The target was a bacterial BolA family transcriptional regulator.

Target sequence: MSMNPHEIEKMIKKGIPQSIVTIHDLAGDGNHYAAEIISEEFRGKNRIQQHQMVYDSLGNKMGNALHALSIKTSVPDSQ

Starting nanobody, numbered sequentially along its chain: QWQLVESGGGLVQAGGSLRLSCTASGFTFSLSIMGWYRQTAGNEREWVALIDVLGTTYYADSVKGRFTISRDNAKNTVYLQMNSLKPEDTAVYYCTAVEETDDPFGRRDYWGQGTPVTVSS

The two are predicted to dock like this:
């Protein structure tokens, strides 16, 4: 199972429009990534609900992503 | 100590069915994504099916329509119903769990020991 961080970012941005996605390669090995996802769509949702939106955006790549991708979700600061 | 214990594997003729079970302990099953992967000798593990905390299911294309994943949080058990089995489904089937923790990127990945499935022609 292999993963392309640019493909991951594209899928998340497509499924959660206007999100800010930052992908980190945790070990420098190309096999373990951390994604930070910031979206106003997460406001009012708990962590499980927020993560569900990210997993939904991965669709048929979910099985390839599960053990390779840690995620952190947050809401943008507002004024 | 955490455990994932698979059962239900064995020998079955093509076209037959098997039901795999995986019982978890030592971590929070109800807050874990559960799933099944499989592996043939000399190859990487491939995913088969996943079921998340909210009950959403995900399937590899090769098993869609034939396999069904389900979970019973009261029994800490995930199931894989395998119907219309083919010789190419022959593999060791591994239960997996991903438990999210309180840390922002915190998670624990668990793997079972595997249960062999042989589908004869």
């Amino acid at each position: 199972m292999s993963m392309n961080p640019h493909e991951i970012e594209k899928m998340i941005k497509k499924g959660i429009p206007q999100s800010i996605v930052t992908i980190h390669d945790l070990a420098g090995d190309g096999n373990h990534y951390a994604a930070e996802i910031i979206s106003e769509e997460f406001r009012g949702k708990n962590r499980i609900q927020q993560h569900q939106m990210v997993y939904d955006s991965l669709g048929n790549k979910m099985g390839n992503a599960l053990h390779a991708l840690s995620i952190k979700t947050s809401v943008p600061d507002s004024q | 100590q955490w455990q994932l214990v698979e059962s239900g594997g064995g020998l079955v003729q093509a076209g037959g069915s098997l039901r795999l079970s995986c019982t978890a302990s030592g971590f929070t099953f109800s807050l874990s994504i559960m799933g099944w992967y499989r592996q043939t000798a000399g190859n990487e593990r491939e995913w088969v099916a996943l079921i998340d905390v909210l009950g959403t299911t995900y399937y590899a294309d090769s098993v869609k329509g034939r396999f069904t994943i389900s979970r019973d949080n009261a029994k800490n058990t995930v199931y894989l119903q395998m119907n219309s089995l083919k010789p190419e489904d022959t593999a060791v089937y591994y239960c997996t769990a991903v438990e999210e923790t309180d840390d922002p990127f915190g998670r624990r990945d668990y793997w079972g020991q595997g249960t062999p499935v042989t589908v004869s022609s």

All structures and effects on binding were computed rather than measured, with each outcome reflecting how a structure prediction model rated the interface.

The first mutant changed binder aspartate 109 to threonine in CDR3 and left predicted binding about the same. Thr109 still lay against target His67 but lost the hydrogen bond to it. Binder Tyr37 gained one, perhaps compensating. The swap was not kept.

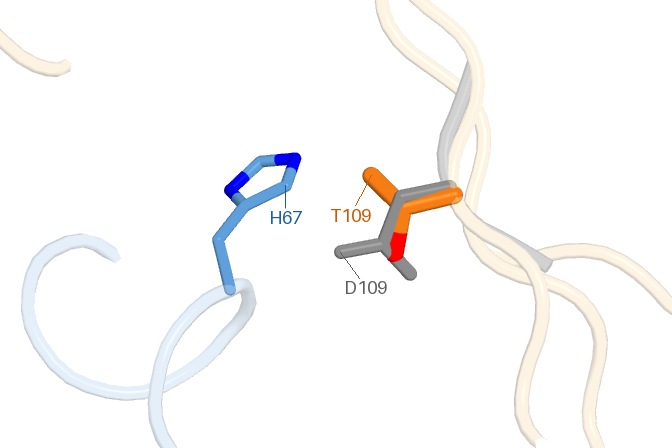
Aspartate 109 to threonine beside target His67, with the old side chain gray, the new one orange and the target blue. Each close-up shows one of several predicted models, with close polar atoms joined by dashes; some don't hold up in repeat predictions, and the text doesn't count them.

Swapping CDR3 threonine 96 to isoleucine was expected to reduce affinity. Thr96 had touched and hydrogen-bonded to target His67. The mutant could not be placed reliably, so the cost of losing the hydroxyl or adding bulk could only be inferred.

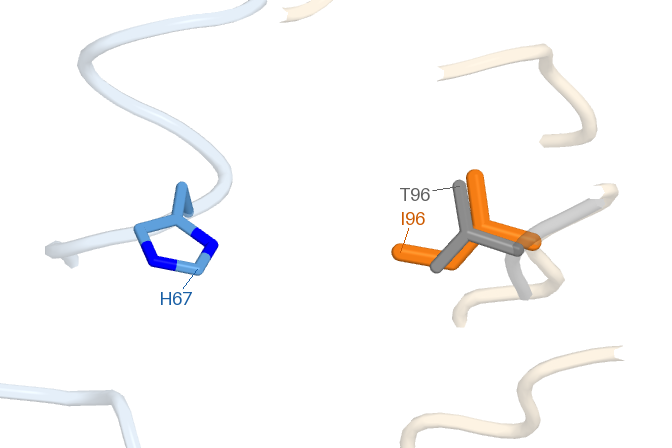
Threonine 96 to isoleucine beside target His67.

Arginine 107 to glutamine, also in CDR3, gave a better predicted binder and became the parent sequence. Arginine had hydrogen-bonded to the backbone of target Leu66 and Leu69, whereas glutamine bonded to that of target Ile71. The shorter, neutral amide may have suited this strand's exposed backbone.

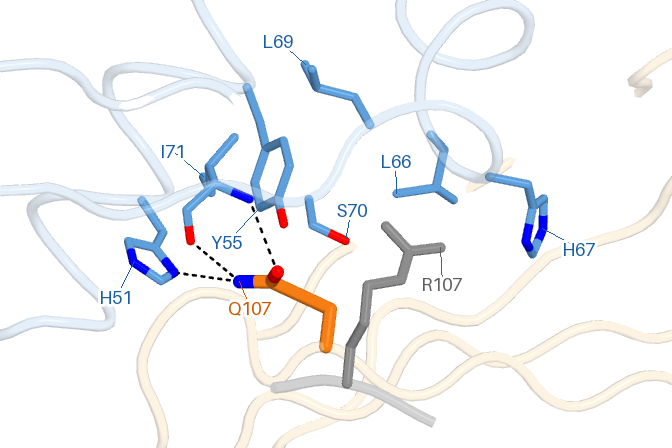
Arginine 107 to glutamine with target Leu66, Leu69, Ser70 and Ile71.

Changing CDR3 aspartate 102 to glutamate made little difference by the score and was not retained. A salt bridge with target Arg47 dwindled to a glancing contact, suggesting that this pairing contributed little.

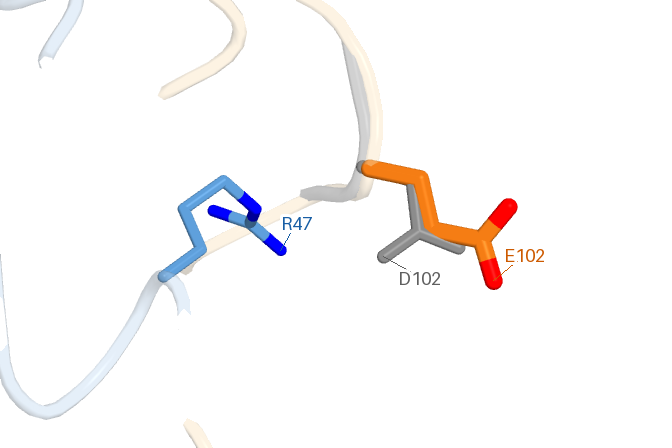
Aspartate 102 to glutamate near target Arg47.

With leucine 54 to serine in CDR2, plus aspartate 102 to tyrosine and glutamine 107 to leucine in CDR3, predicted binding was far weaker. The original residues had contacted target Gln52, Arg47 and the Ile71 backbone, respectively. A hydrophobic side chain, a charge and a hydrogen-bonding amide were removed together, and no dependable model showed which mattered.

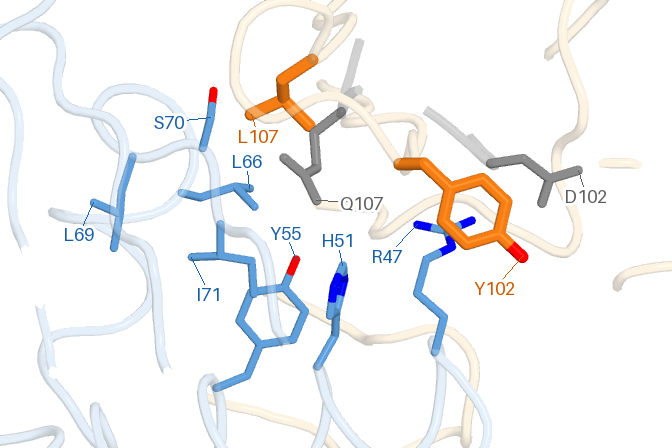
Glutamine 107 to leucine and aspartate 102 to tyrosine with target Arg47 and Ile71.

Aspartate 52 to glutamine and threonine 56 to lysine in CDR2, with aspartate 103 to glutamate in CDR3, were expected to enhance affinity, and all were carried forward. Binder Asp52 had hydrogen-bonded to target Gln52 but sat near the like charge of target Asp56. Its neutral replacement rested against target Gln52, Tyr55 and Met62, while binder Lys56 formed a salt bridge with target Asp56. Binder Glu103 only grazed target Arg47. Better charge matching was a plausible cause, although no swap was isolated.

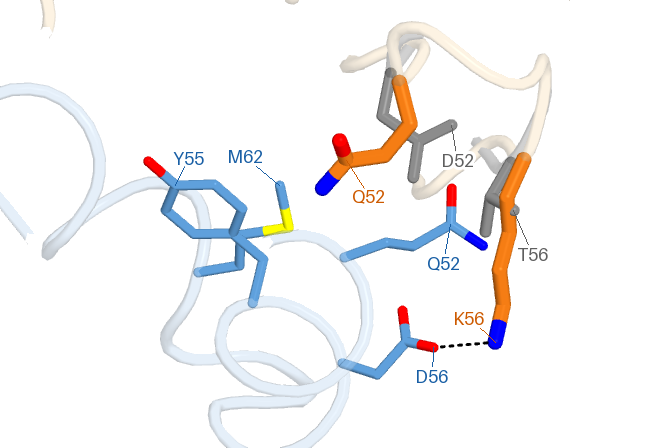
Aspartate 52 to glutamine and threonine 56 to lysine with target Gln52, Tyr55, Asp56 and Met62.

Taking binder glutamine 52 to leucine produced a predicted gain and a new parent sequence. Of the glutamine's contacts, leucine kept only target Tyr55, and binder Glu100 regained a hydrogen bond to that tyrosine, lost in the preceding mutant. A nonpolar side chain apparently suited the aromatic ring.

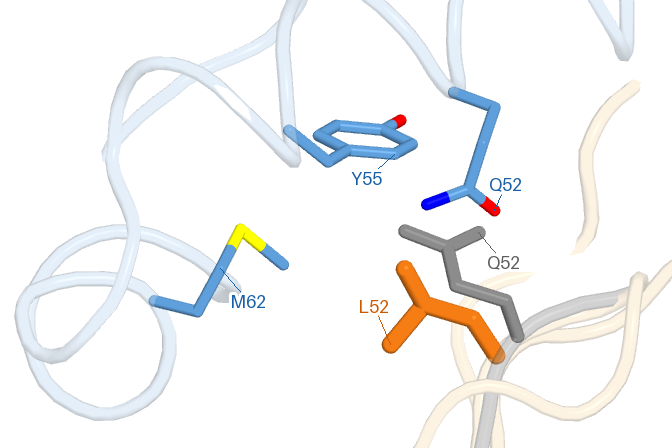
Binder glutamine 52 to leucine with target Gln52, Tyr55 and Met62.

A mutant combining lysine 56 to threonine, aspartate 102 to glutamate and aspartate 109 to serine was superior by the score and became the parent sequence. Binder position 56 traded its salt bridge with target Asp56 for a hydrogen bond to target Gln52. In CDR3, position 102 remained marginal to target Arg47, position 109 lost its hydrogen bond to target His67, and Glu100 lost its salt bridge with target Arg47. These contacts did not explain the gain.

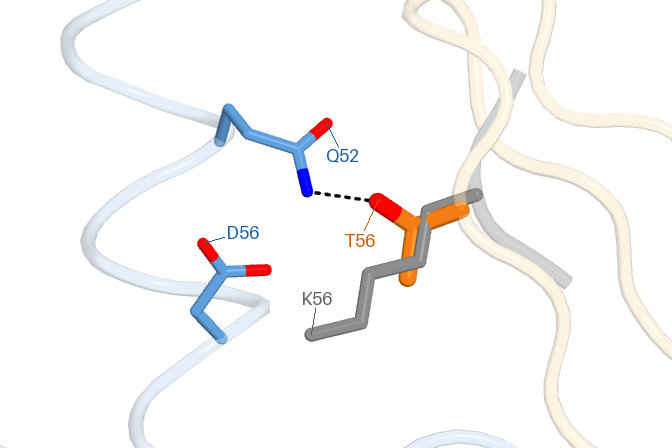
Lysine 56 to threonine with target Gln52 and Asp56.

Isoleucine 33 to proline in CDR1, with valine 98 to isoleucine and phenylalanine 105 to valine in CDR3, caused a large predicted loss. Binder Ile33 had touched target Tyr55 and shared target Leu66 with binder Val98. Binder Phe105 had covered the target strands at Ala34 to Glu36 and Ser70 to Lys72. No reliable complex emerged, but proline may have distorted the backbone, and valine was probably too small to replace the ring.

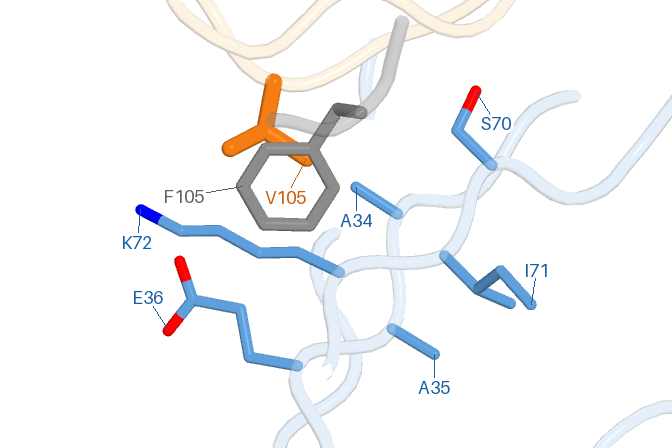
Phenylalanine 105 to valine against target Ala34 to Glu36 and Ser70 to Lys72.

Glutamate 102 to tyrosine, phenylalanine 105 to tyrosine and glutamine 107 to tyrosine together made a far poorer predicted binder. Binder position 102 still only skimmed target Arg47. Binder Tyr105 retained most strand contacts but lost target Glu36, and binder Tyr107 hydrogen-bonded to target His51 and Tyr55. Both positions lost their bonds to the target Ile71 backbone, suggesting that the added bulk shifted CDR3.

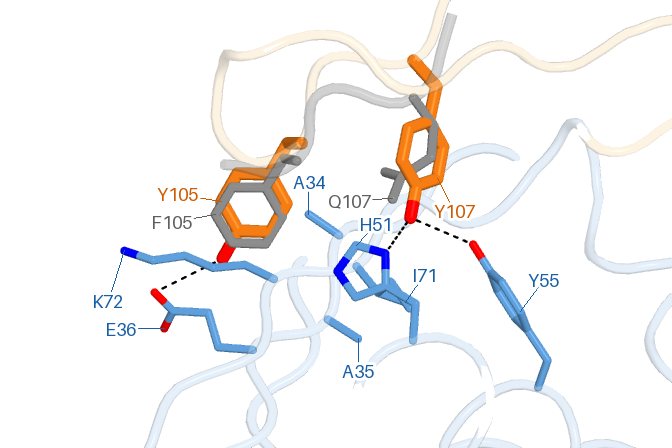
Phenylalanine 105 to tyrosine and glutamine 107 to tyrosine with target His51, Tyr55 and Ile71.

Predicted binding was weaker with isoleucine 33 to methionine, proline 104 to leucine and phenylalanine 105 to valine. Binder Met33 preserved the contacts with target Tyr55 and Leu66. In CDR3, Leu104 spread from target Lys72 onto part of the surface vacated by the ring, while Val105 merely brushed target Leu26. The hydrogen bonds to target Ile71 again disappeared, and the substitute packing seemed insufficient.

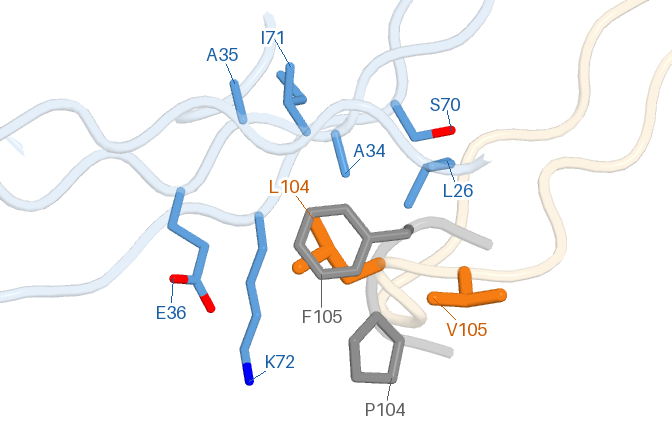
Phenylalanine 105 to valine and proline 104 to leucine near target Leu26, Ile71 and Lys72, with the old binder overlaid on the new pose.

The CDR3 swap of threonine 101 to glutamine was inferior by the score. Threonine had scarcely reached target Arg47 and glutamine made no consistent contact, so the interface offered no clear explanation.

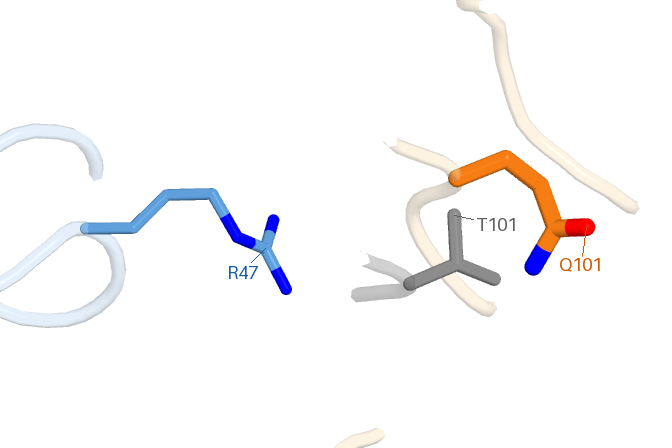
Threonine 101 to glutamine near target Arg47.

Changing CDR2 leucine 54 to tyrosine was expected to reduce affinity. Both side chains lay against Ile48, Gln49 and Gln52 on a target helix. However, binder Leu52 lost contact with target Tyr55, and binder Thr56 lost its hydrogen bond to target Gln52, as though the larger ring had displaced its neighbours.

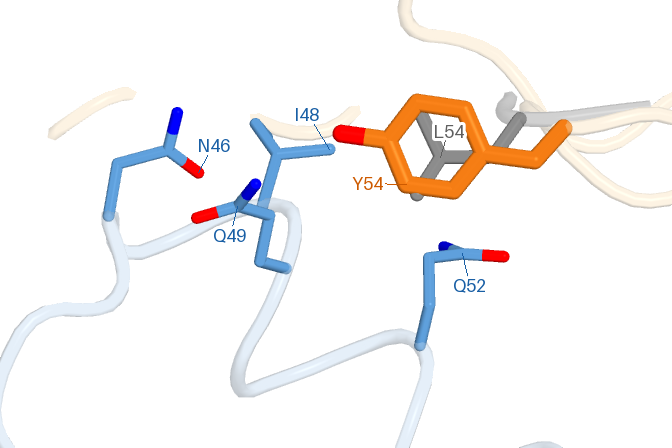
Leucine 54 to tyrosine with target Ile48, Gln49 and Gln52.

Leucine 50 to methionine in CDR2, with glutamate 100 to glutamine and glycine 106 to leucine in CDR3, made predicted binding much weaker. Binder Leu50 had rested on target Met62 and Leu66, binder Glu100 had hydrogen-bonded to target His51 and Tyr55, and binder Gly106 had grazed target Ile71. The mutant's placement was uncertain, leaving altered packing, lost charge and reduced loop flexibility all possible.

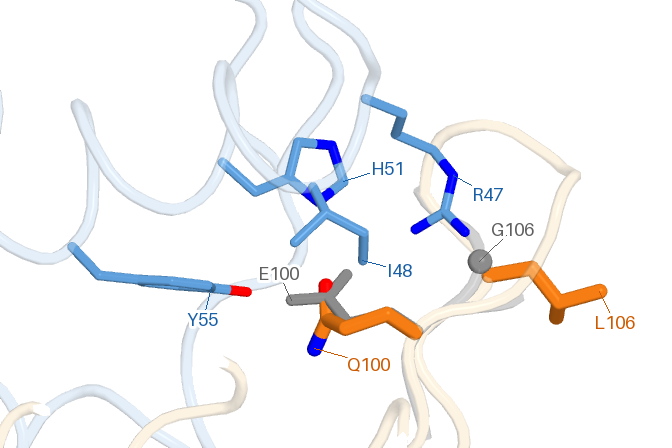
Glutamate 100 to glutamine and glycine 106 to leucine with target Arg47, Ile48, His51 and Tyr55.

On its own, binder leucine 52 to isoleucine brought a large predicted loss. The side chain's contact moved from target Tyr55 to target Gln52, and new contacts elsewhere did not compensate. Because these residues are isomers, shape probably mattered, with branching next to the backbone fitting poorly here.

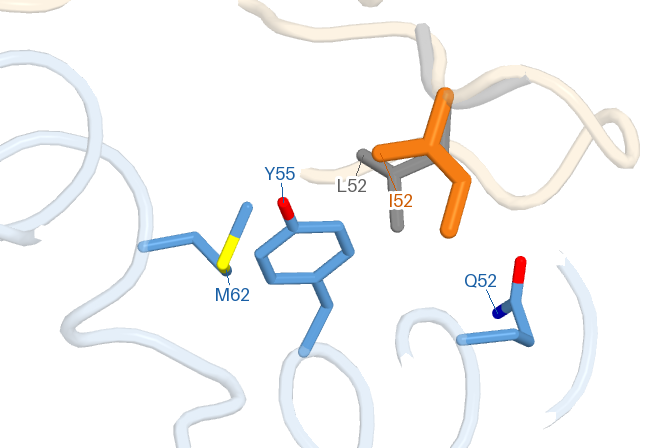
Leucine 52 to isoleucine with target Gln52, Tyr55 and Met62.

Valine 53 to proline in CDR2, combined with glutamine 107 to arginine and serine 109 to aspartate, yielded a poorer predicted binder. Proline largely gave up valine's contact with target Ile48. Binder Arg107 and Asp109 recovered their starting hydrogen bonds, but the bonds from binder positions 105 and 107 to target Ile71 were lost. This agreed with the earlier preference for Gln107, although the other swaps may have contributed.

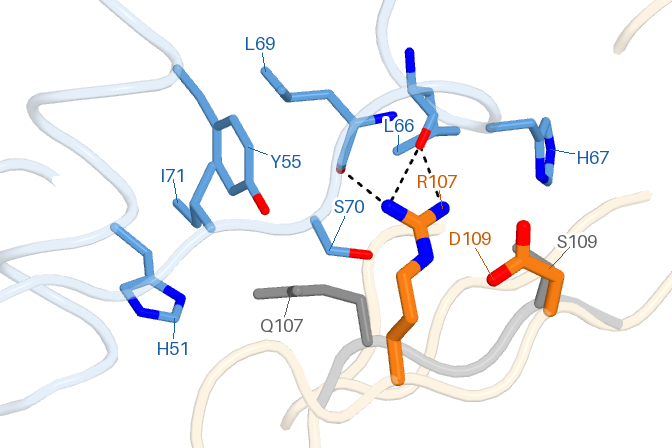
Glutamine 107 to arginine and serine 109 to aspartate with target Leu66, His67, Leu69 and Ile71.

The mutant carrying phenylalanine 29 to serine, valine 53 to isoleucine and glutamine 107 to arginine was far inferior by the score. Binder Ile53 kept the contact with target Ile48, while binder Arg107 bonded to the target Leu66 backbone and the bonds to target Ile71 vanished. CDR1 position 29 made no lasting target contact in either form, but nearby Leu31 lost target Ile48, so Phe29 may have supported its own loop.

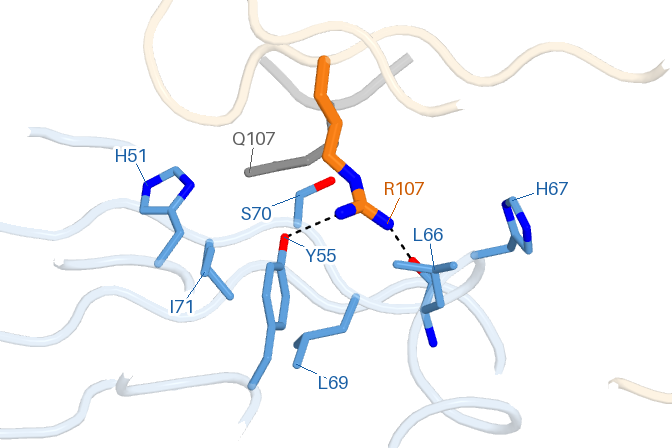
Glutamine 107 to arginine with target Leu66, Ser70 and Ile71.

Swapping binder leucine 52 to methionine left predicted affinity essentially unchanged, and the parent sequence stood. Methionine kept the contact with target Tyr55 and also reached target Gln52, which lost its hydrogen bond from binder Thr56. The flexible chain apparently filled leucine's role where isoleucine had not.

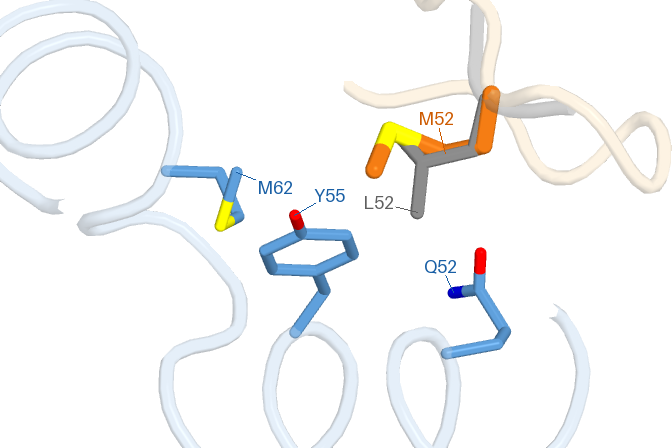
Leucine 52 to methionine with target Gln52, Tyr55 and Met62.

Together, leucine 50 to isoleucine, leucine 54 to isoleucine and valine 98 to isoleucine were expected to reduce affinity sharply. Binder Ile50 still met target Met62 and Leu66, and binder Ile98 touched target His67 as well as Leu66. Binder Ile54 kept target Gln52 but lost Ile48 and Gln49. The packing appeared sensitive to shape, though no single swap could be blamed.

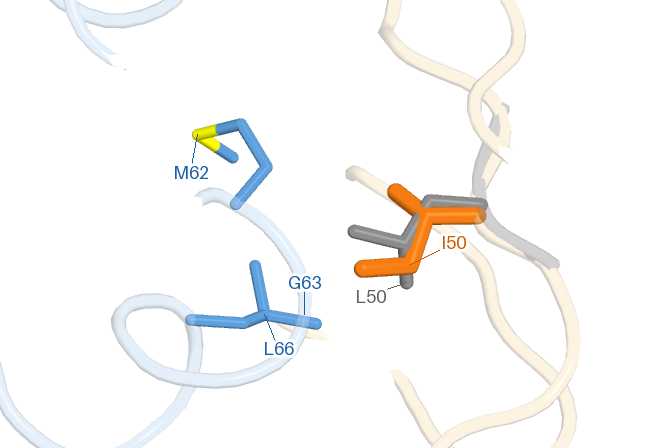
Leucine 50 to isoleucine with target Met62, Gly63 and Leu66.

The best design overall was a far better predicted binder than the starting nanobody. It carried aspartate 52 to leucine, aspartate 102 to glutamate, aspartate 103 to glutamate, arginine 107 to glutamine and aspartate 109 to serine.

Final sequence: QWQLVESGGGLVQAGGSLRLSCTASGFTFSLSIMGWYRQTAGNEREWVALILVLGTTYYADSVKGRFTISRDNAKNTVYLQMNSLKPEDTAVYYCTAVEETEEPFGQRSYWGQGTPVTVSS

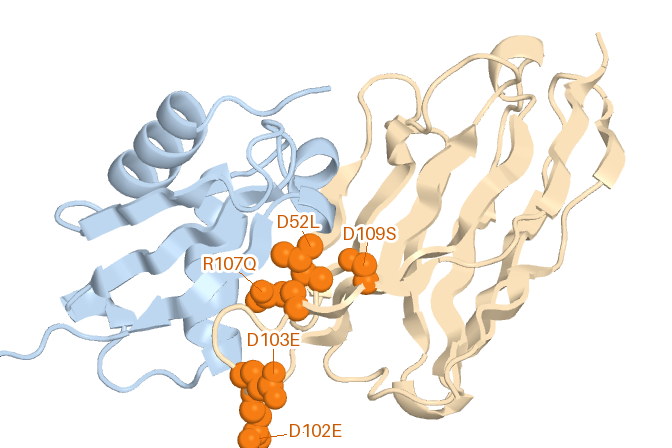
The final complex, with the target pale blue, the binder pale orange and side chains differing from the start as orange spheres.

The predictions favored, most directly, leucine or methionine at binder position 52 against target Tyr55, and glutamine at 107 bonded to the target Ile71 backbone. Single swaps also supported binder Leu54 on the target helix, Thr96 at target His67 and, for unclear reasons, Thr101. Combined swaps suggested keeping binder Phe105 across the target strands, Glu100 at target His51 and Tyr55, and the hydrophobic Ile33, Leu50 and Val98 around target Leu66. Binder positions 102 and 109 tolerated modest changes, and several salt bridges appeared dispensable. The predictions disfavored isoleucine at binder position 52 or 96, tyrosine at 54, glutamine at 101, and combinations that introduced proline or broke the hydrogen bonds to target Ile71.